# Substitutions in a nanobody designed against a mycobacterial cupin domain protein

Target, a cupin domain-containing protein from Mycobacteriaceae: MLVEKNPTTGRTVDLLGFAIEFLTPLDDDDQDFATMRGRIPAGGYIPLHAHDETESFLLESGSLQVLRIDADDNHQWVTAQPGDYVHIPNNVPHALHNPGTTDAVQLIGGTPRLARFLRDAATPDDAPVEWSFADGAARMQQTAERYGYWLASPAENQRYGITL

Starting nanobody (numbered sequentially, not by an antibody scheme): QVQLVESGGGLVQAGGSLRLSCAASGFTFKILTMRWYRQAPGKEREWVAAIDSSDDETYYADSVKGRFTISRDNAKNTVYLQMNSLKPEDTAVYYCNVFVKPRGSRIQQYWGQGTQVTVSA

A model of the two together, with the target as the first chain:
Amino acid sequence: MLVEKNPTTGRTVDLLGFAIEFLTPLDDDDQDFATMRGRIPAGGYIPLHAHDETESFLLESGSLQVLRIDADDNHQWVTAQPGDYVHIPNNVPHALHNPGTTDAVQLIGGTPRLARFLRDAATPDDAPVEWSFADGAARMQQTAERYGYWLASPAENQRYGITL
Amino acid sequence: QVQLVESGGGLVQAGGSLRLSCAASGFTFKILTMRWYRQAPGKEREWVAAIDSSDDETYYADSVKGRFTISRDNAKNTVYLQMNSLKPEDTAVYYCNVFVKPRGSRIQQYWGQGTQVTVSA
Repeated sequence: MLVEKNPTTGRTVDLLGFAIEFLTPLDDDDQDFATMRGRIPAGGYIPLHAHDETESFLLESGSLQVLRIDADDNHQWVTAQPGDYVHIPNNVPHALHNPGTTDAVQLIGGTPRLARFLRDAATPDDAPVEWSFADGAARMQQTAERYGYWLASPAENQRYGITL
Repeated sequence: QVQLVESGGGLVQAGGSLRLSCAASGFTFKILTMRWYRQAPGKEREWVAAIDSSDDETYYADSVKGRFTISRDNAKNTVYLQMNSLKPEDTAVYYCNVFVKPRGSRIQQYWGQGTQVTVSA
């Protein structure tokens, strides 16, 4: 294997309307780090969740808000601009919102397990034509349960203005 | 301190039924999603069912859908798994699970010690 500039596997998946491009291989058992590029459409939300895998991202373009919840359950949407770096420690609840009018593009670093979760939760390559948003939501929930990931309830998301 | 105690496991013939219980304490039971997992010998622990706190919506793994029913009794802080039409493939240790969000803290997972279910042919 060689050092490569701007590598990509060329594989992109759809995760309830969000595009995830896998930049590093998912099937290399010797890798302990995964890199992905995410696109969050204008107005989009990634709902409140947590997982044991630590995650970081760099915002490449657009604007992105990150939900931060403090020790007293007070919250703040913190804005990231292009060039900003966000670190999400393991099992810390977080949510994302694109308040802008263009895609928010983020370079995501995490573990290979997190990357496999995104692959497994995404719309199947062989999904039927009638594949609905409800089918995607059910797959997301079932995959999160299999991986042991915490997804906040609809009521808890609504508390922060996130409609599922 | 969070505690989960499973009971109701046992030996049953294929086609039979069992009802598992999980008594919970040390957290506000009615606002949290409760889950059942299982682990067969030599296999990874797998998710079986979940029941959320809002509207009591239920979710099931494909392998048990239509045969197993998860339910909860908030007055008794207890979650149940009714297992019908049992198959030898359902043989496993069954675990109760809860995710708890402490103030200012990371999400924590808690597991019971498990209850053995054995389904004979």

All structures and outcomes here are computed predictions, not experimental measurements.

Variant 1. With Gly104 to Met and Ile107 to Thr in CDR3, the predicted grip on the target loosens greatly. In the parent sequence (the best design so far), Gly104 makes a backbone hydrogen bond to target Ala71, while Ile107 rests against target Ala50, Pro93 and Trp150 and pairs backbones with Asn91. The variant has no reliable pose, and the two effects cannot be separated.

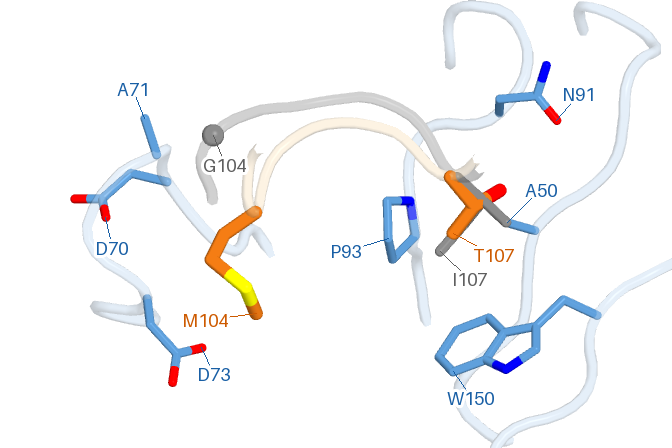
Gly104 to Met and Ile107 to Thr near target Ala71, Pro93 and Trp150, with old side chains gray, new ones orange and target residues blue. Throughout, dashed lines are the polar contacts of just the one model drawn; only those that persist from model to model count as bonds in the text.

Variant 2. The interaction made by the Phe99 to His variant is predicted to keep roughly the parent's strength. This CDR3 phenylalanine lies against target Gly148, Tyr149 and Trp150. Histidine retains only Trp150, suggesting that a smaller, more polar ring suffices. The parent is kept.

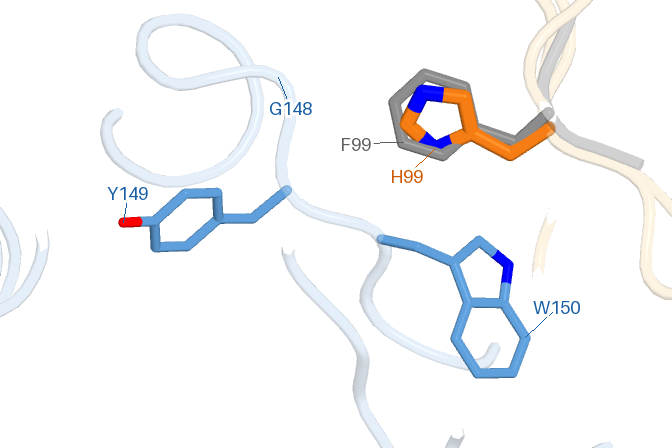
Phe99 to His beside target Gly148, Tyr149 and Trp150.

Variant 3. For Arg35 to His, Phe99 to Trp and Lys101 to Thr, predicted binding deteriorates. The substitutions remove the side chains that form salt bridges from CDR1 Arg35 to target Glu145 and from CDR3 Lys101 to target Asp73, and they enlarge the ring at 99. Any could contribute, as no dependable pose emerges.

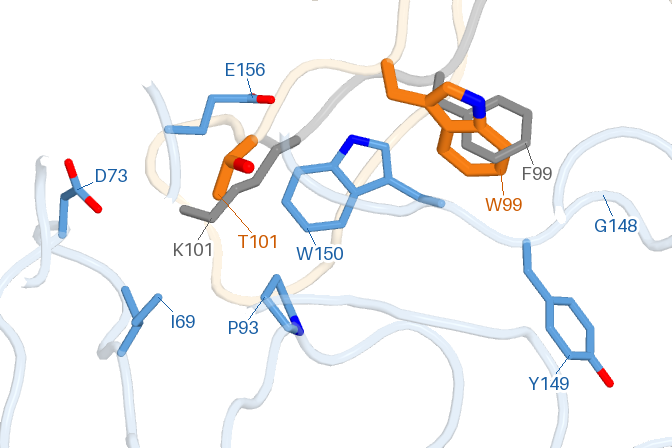
Phe99 to Trp and Lys101 to Thr near target Asp73, Tyr149 and Trp150.

Variant 4. Due to Tyr59 to Leu and Phe99 to Asn, the modelled interaction is undermined. CDR2 Tyr59 normally lies against target Gln141, and Phe99 against Trp150. Losing both flat aromatic surfaces may be the cause, but the pose is too uncertain to tell.

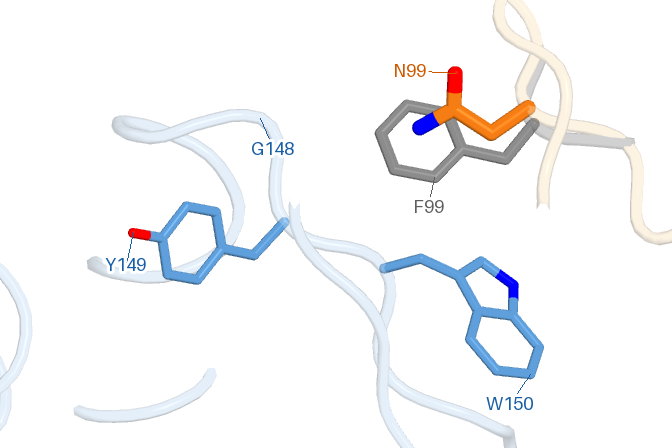
Phe99 to Asn beside target Gly148, Tyr149 and Trp150.

Variant 5. The predicted grip of the Asp52 to Tyr variant tightens. The CDR2 aspartate has no stable contact, whereas tyrosine hydrogen-bonds to target Gln141, Glu145 and the Leu151 backbone and leans on Ser153. Its long ring and polar tip probably bridge a gap that aspartate cannot. The pose shifts, bringing binder Leu32 and Thr33 onto target Trp150. This variant becomes the parent.

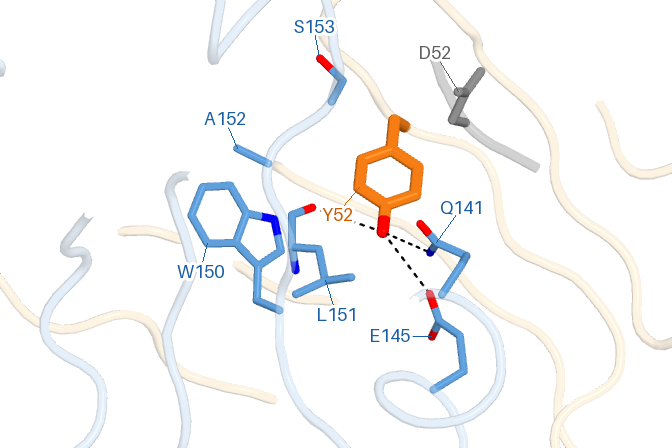
Asp52 to Tyr among target Gln141, Glu145, Leu151 and Ser153.

Variant 6. The interaction made with Lys30 to Ile, Gly104 to Trp and Ile107 to Thr loses much of the parent's predicted strength. Ile30 removes a CDR1 positive charge near target Arg159, and Trp104 reaches target Ile69 and Asp73. Thr107 still meets target Asn91 and Pro93 but leaves Ala50 and Trp150. Lost hydrophobic cover is a plausible cause, although, as in variant 1, position 104 also gains bulk.

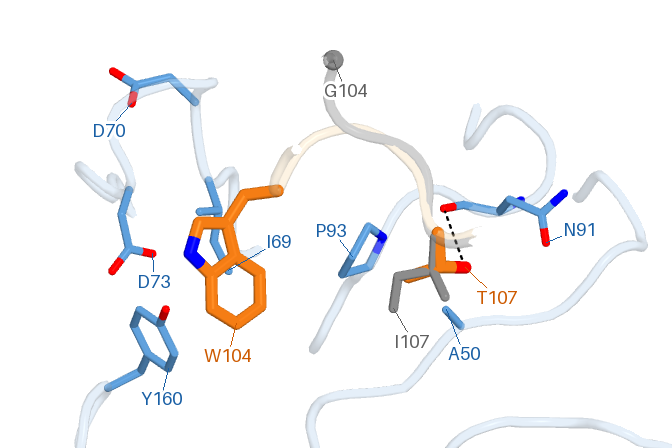
Gly104 to Trp and Ile107 to Thr near target Ile69, Asp73, Asn91 and Pro93.

Variant 7. For Phe99 to His, Ser105 to Asn and Gln108 to Glu, all in CDR3, predicted binding improves. His99 stays against target Trp150 and hydrogen-bonds to the Gly148 backbone, as binder Gln109 now does too. Asn105, like the serine, only grazes the target, and position 108 remains without a stable contact. Histidine alone was neutral in an earlier parent, so no single substitution earns the credit. All three are carried forward.

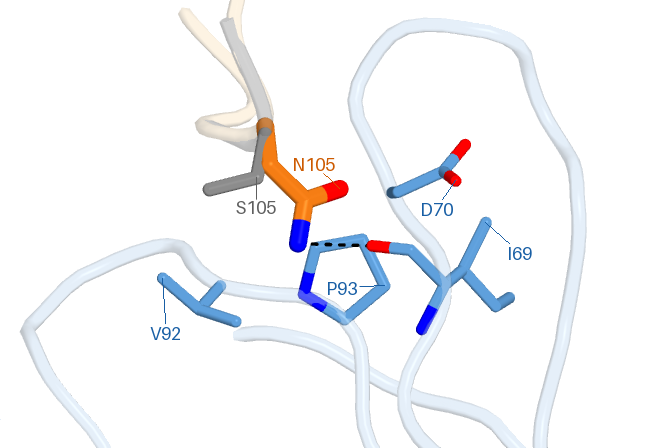
Ser105 to Asn near target Ile69, Asp70, Val92 and Pro93.

Variant 8. Due to Arg35 to Asp, the modelled interaction is severely undermined. The salt bridge to target Glu145 disappears, and the new carboxylate would presumably repel that glutamate. The binder shifts: Asp35 hydrogen-bonds to target Ser153, while framework Tyr37 and Trp47 lose their holds on target Glu145 and Gln142, respectively. A new salt bridge from binder Arg45 to Glu145 does not compensate.

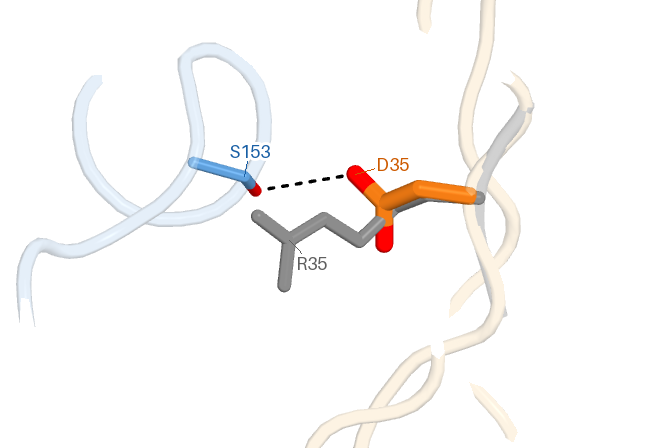
Arg35 to Asp near target Ser153, with the old binder overlaid on the new pose.

Variant 9. With Thr33 to Ser, Asp55 to Glu and Tyr59 to Ser, the predicted grip loosens. Position 33 skims target Trp150 either way. In CDR2, Glu55 loses the aspartate's hydrogen bond to target Ser153, and little Ser59 scarcely reaches Gln141. Binder Tyr52 also leaves target Leu151 and Ala152, suggesting that the whole loop sits less snugly.

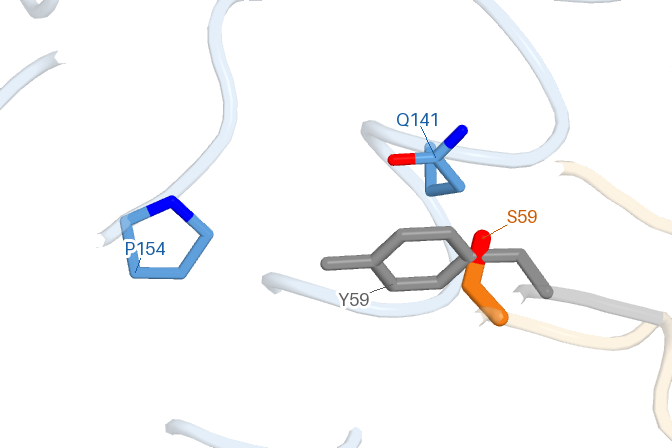
Tyr59 to Ser near target Gln141 and Pro154.

Variant 10. The interaction made with Asp55 to Glu, Tyr59 to Val and Ile107 to Pro falls far below the parent's predicted strength, and no reliable pose is found. Proline lacks a backbone NH and restricts loop shape, so it may disrupt pairing with target Asn91. The other substitutions could also cost the contacts with target Ser153 and Gln141.

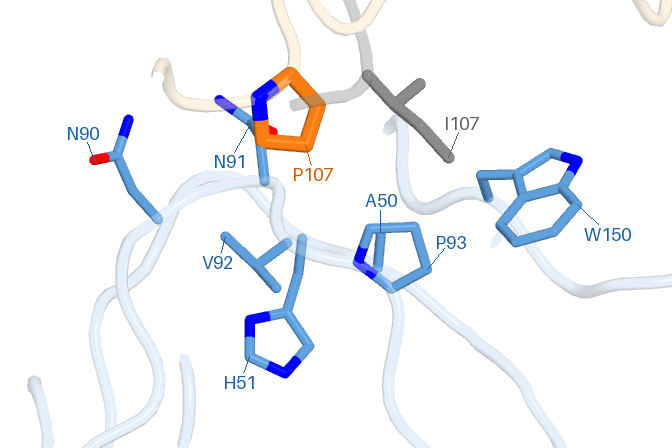
Ile107 to Pro near target Asn91, Pro93 and Trp150, with the variant overlaid on the earlier design's pose.

Variant 11. For Tyr52 to Gln, predicted binding deteriorates. Glutamine hydrogen-bonds to target Gln141 but gives up the tyrosine's bond to the Leu151 backbone and its contact along Leu151 to Ser153. Binder Leu32 and Asp55 lose contacts too. Together with variant 5, this suggests that the site needs the ring as well as a polar group.

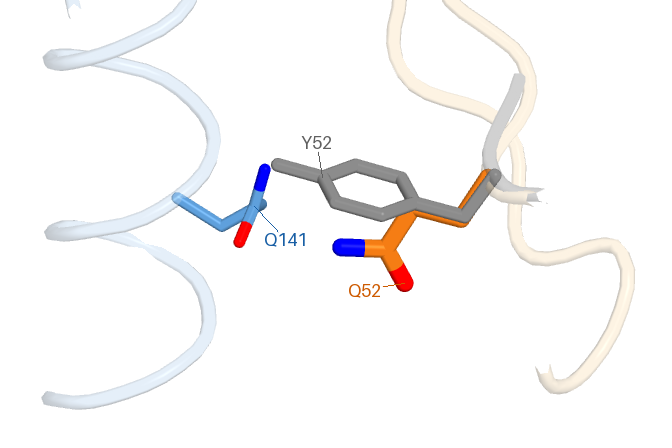
Tyr52 to Gln near target Gln141, with the old binder overlaid on the new pose.

Variant 12. Due to Thr33 to Trp, the modelled interaction is strongly undermined. The CDR1 threonine only brushes target Trp150, whereas tryptophan presses against it, and binder Tyr52 loses its packing against target Leu151. The bulky indole may crowd its neighbour, though these contact changes hardly explain so large a loss.

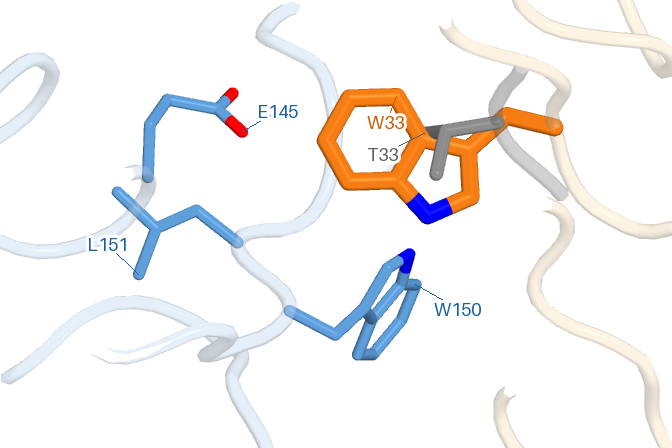
Thr33 to Trp near target Glu145, Trp150 and Leu151.

Variant 13. With Ser54 to Arg, Tyr59 to Arg and Ile107 to His, the predicted grip loosens. In CDR2, Arg54 turns a hydrogen bond with target Glu156 into a salt bridge, and Arg59 still lies against Gln141. His107 keeps the isoleucine's contacts. However, binder Tyr52 again leaves target Leu151 and Ala152, which may outweigh the added charge pair.

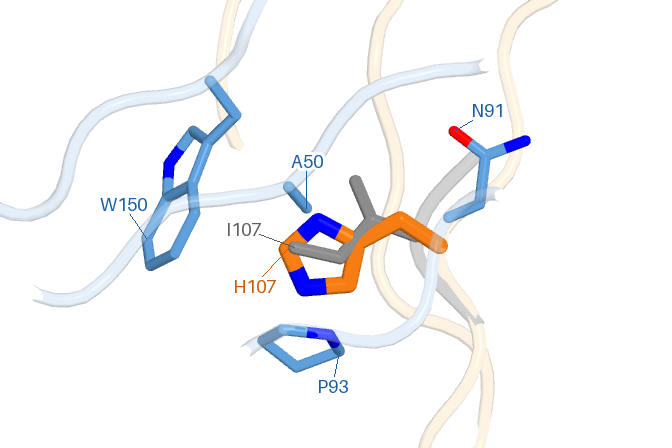
Ile107 to His among target Ala50, Asn91, Pro93 and Trp150.

Variant 14. The interaction made with Phe29 to Tyr and Ser54 to Asp gains predicted strength over the parent. Neither ring at CDR1 position 29 contacts the target steadily. Asp54 replaces binder Asp55 as the hydrogen-bond partner of target Ser153, but gives up the serine's bond to Glu156 and places a like charge beside it. The contacts do not account for the gain. Both substitutions are carried forward.

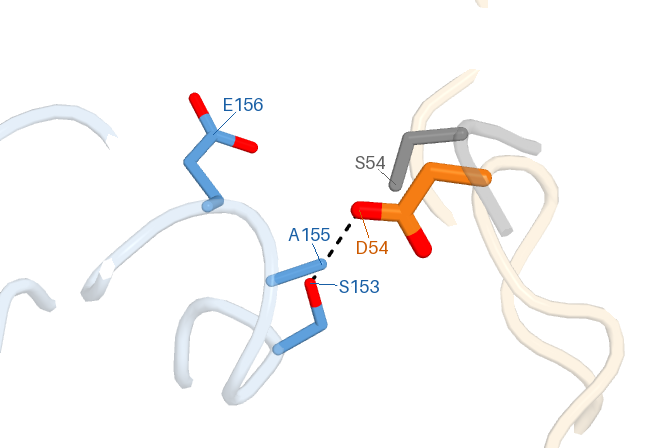
Ser54 to Asp near target Ser153, Ala155 and Glu156.

Variant 15. For Ile107 to Val, predicted binding holds steady. Valine preserves the contacts with target Ala50, Pro93 and Trp150 and the backbone bond to Asn91. A slightly shorter branched, nonpolar side chain apparently serves this patch equally well. The parent is kept.

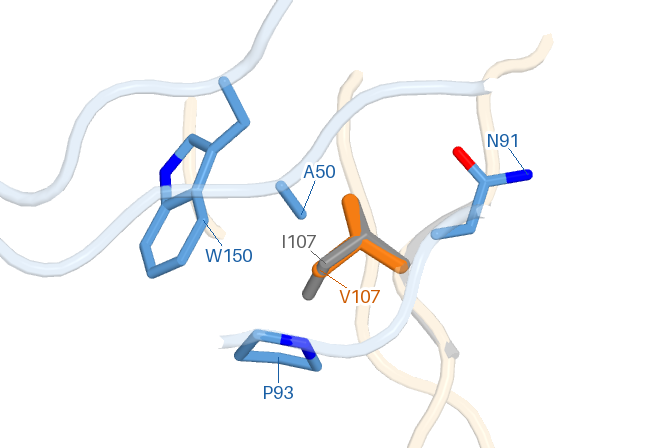
Ile107 to Val among target Ala50, Asn91, Pro93 and Trp150.

Variant 16. With Asp56 to Gly, Lys101 to Leu and Ile107 to Val, the modelled interaction is essentially undisturbed. CDR2 position 56 has no stable contact either way. Leu101 forfeits the salt bridge to target Asp73, and Val107 no longer reaches Trp150. A new salt bridge from binder Lys30 to target Glu156 may offset these losses. The parent is kept.

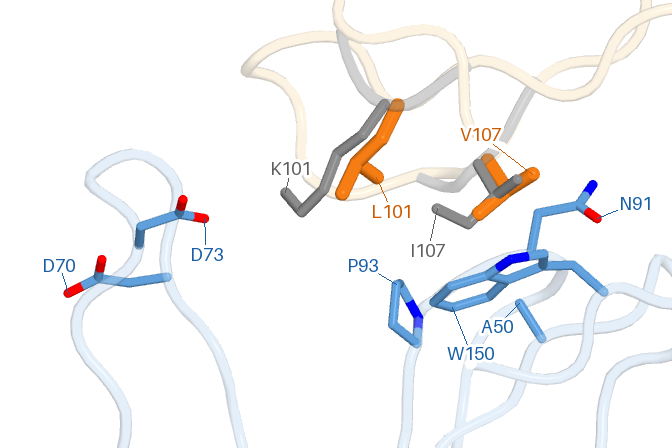
Lys101 to Leu and Ile107 to Val near target Asp73, Pro93 and Trp150.

Variant 17. With Lys30 to Arg, Lys101 to Leu and Gly104 to Ser, the predicted grip neither tightens nor loosens. Leu101 trades the salt bridge to target Asp73 for nonpolar contact with Ala71 and Pro93. Arg30 pairs with target Asp73 and Glu156, perhaps compensating, but remains near the like-charged Arg159. Ser104 loses the glycine's faint contact with target Ala71. The parent is kept.

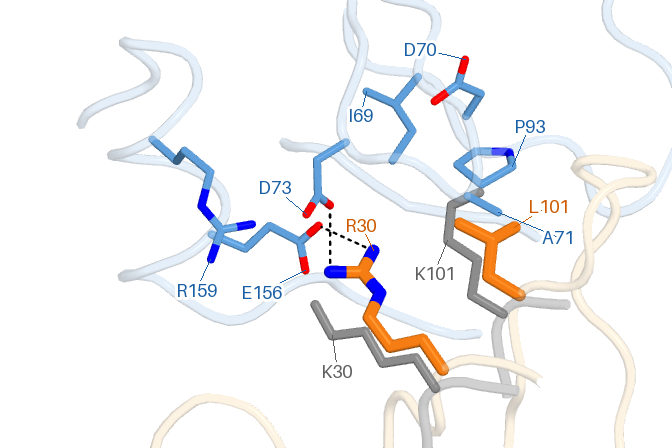
Lys30 to Arg and Lys101 to Leu near target Asp73, Pro93, Glu156 and Arg159.

The best design overall is variant 14, which combines Phe29 to Tyr, Asp52 to Tyr, Ser54 to Asp, Phe99 to His, Ser105 to Asn and Gln108 to Glu. It has a confidently modelled interface and far better predicted binding than the starting nanobody.

Final sequence: QVQLVESGGGLVQAGGSLRLSCAASGFTYKILTMRWYRQAPGKEREWVAAIYSDDDETYYADSVKGRFTISRDNAKNTVYLQMNSLKPEDTAVYYCNVHVKPRGNRIEQYWGQGTQVTVSA

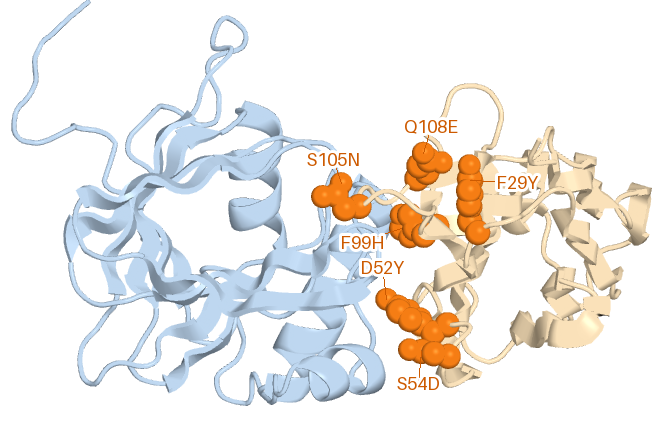
The final complex, with the target pale blue, the binder pale orange and side chains that differ from the start as orange spheres.

Against this target, the predictions favor a positive Arg35 facing target Glu145, and a Tyr52 that spans target Gln141, Leu151 and Ser153. Binder Tyr37, Trp47 and Tyr59 line the helix bearing Gln141 to Glu145. Every variant that replaces Tyr59 fares worse, though none changes it alone. A short hydrogen-bonding side chain at 54 or 55 suits target Ser153.

In CDR3, the predictions favor His or Phe at 99 against target Trp150, and Ile or Val at 107, covering target Ala50 and Pro93 while pairing backbones with Asn91. Binder Arg106 hydrogen-bonds to target Asn90 but is untested. The Lys101 salt bridge appears dispensable when other charge pairs form.

The clearest things to avoid are an acid at 35, a bulky ring at 33 and loss of the ring at 52. Large residues at 104 and Thr, Pro or His at 107 are also suspect, but appear only in combinations. Added contacts or salt bridges do not by themselves ensure better predicted binding, particularly when Tyr52 is drawn away from target Leu151.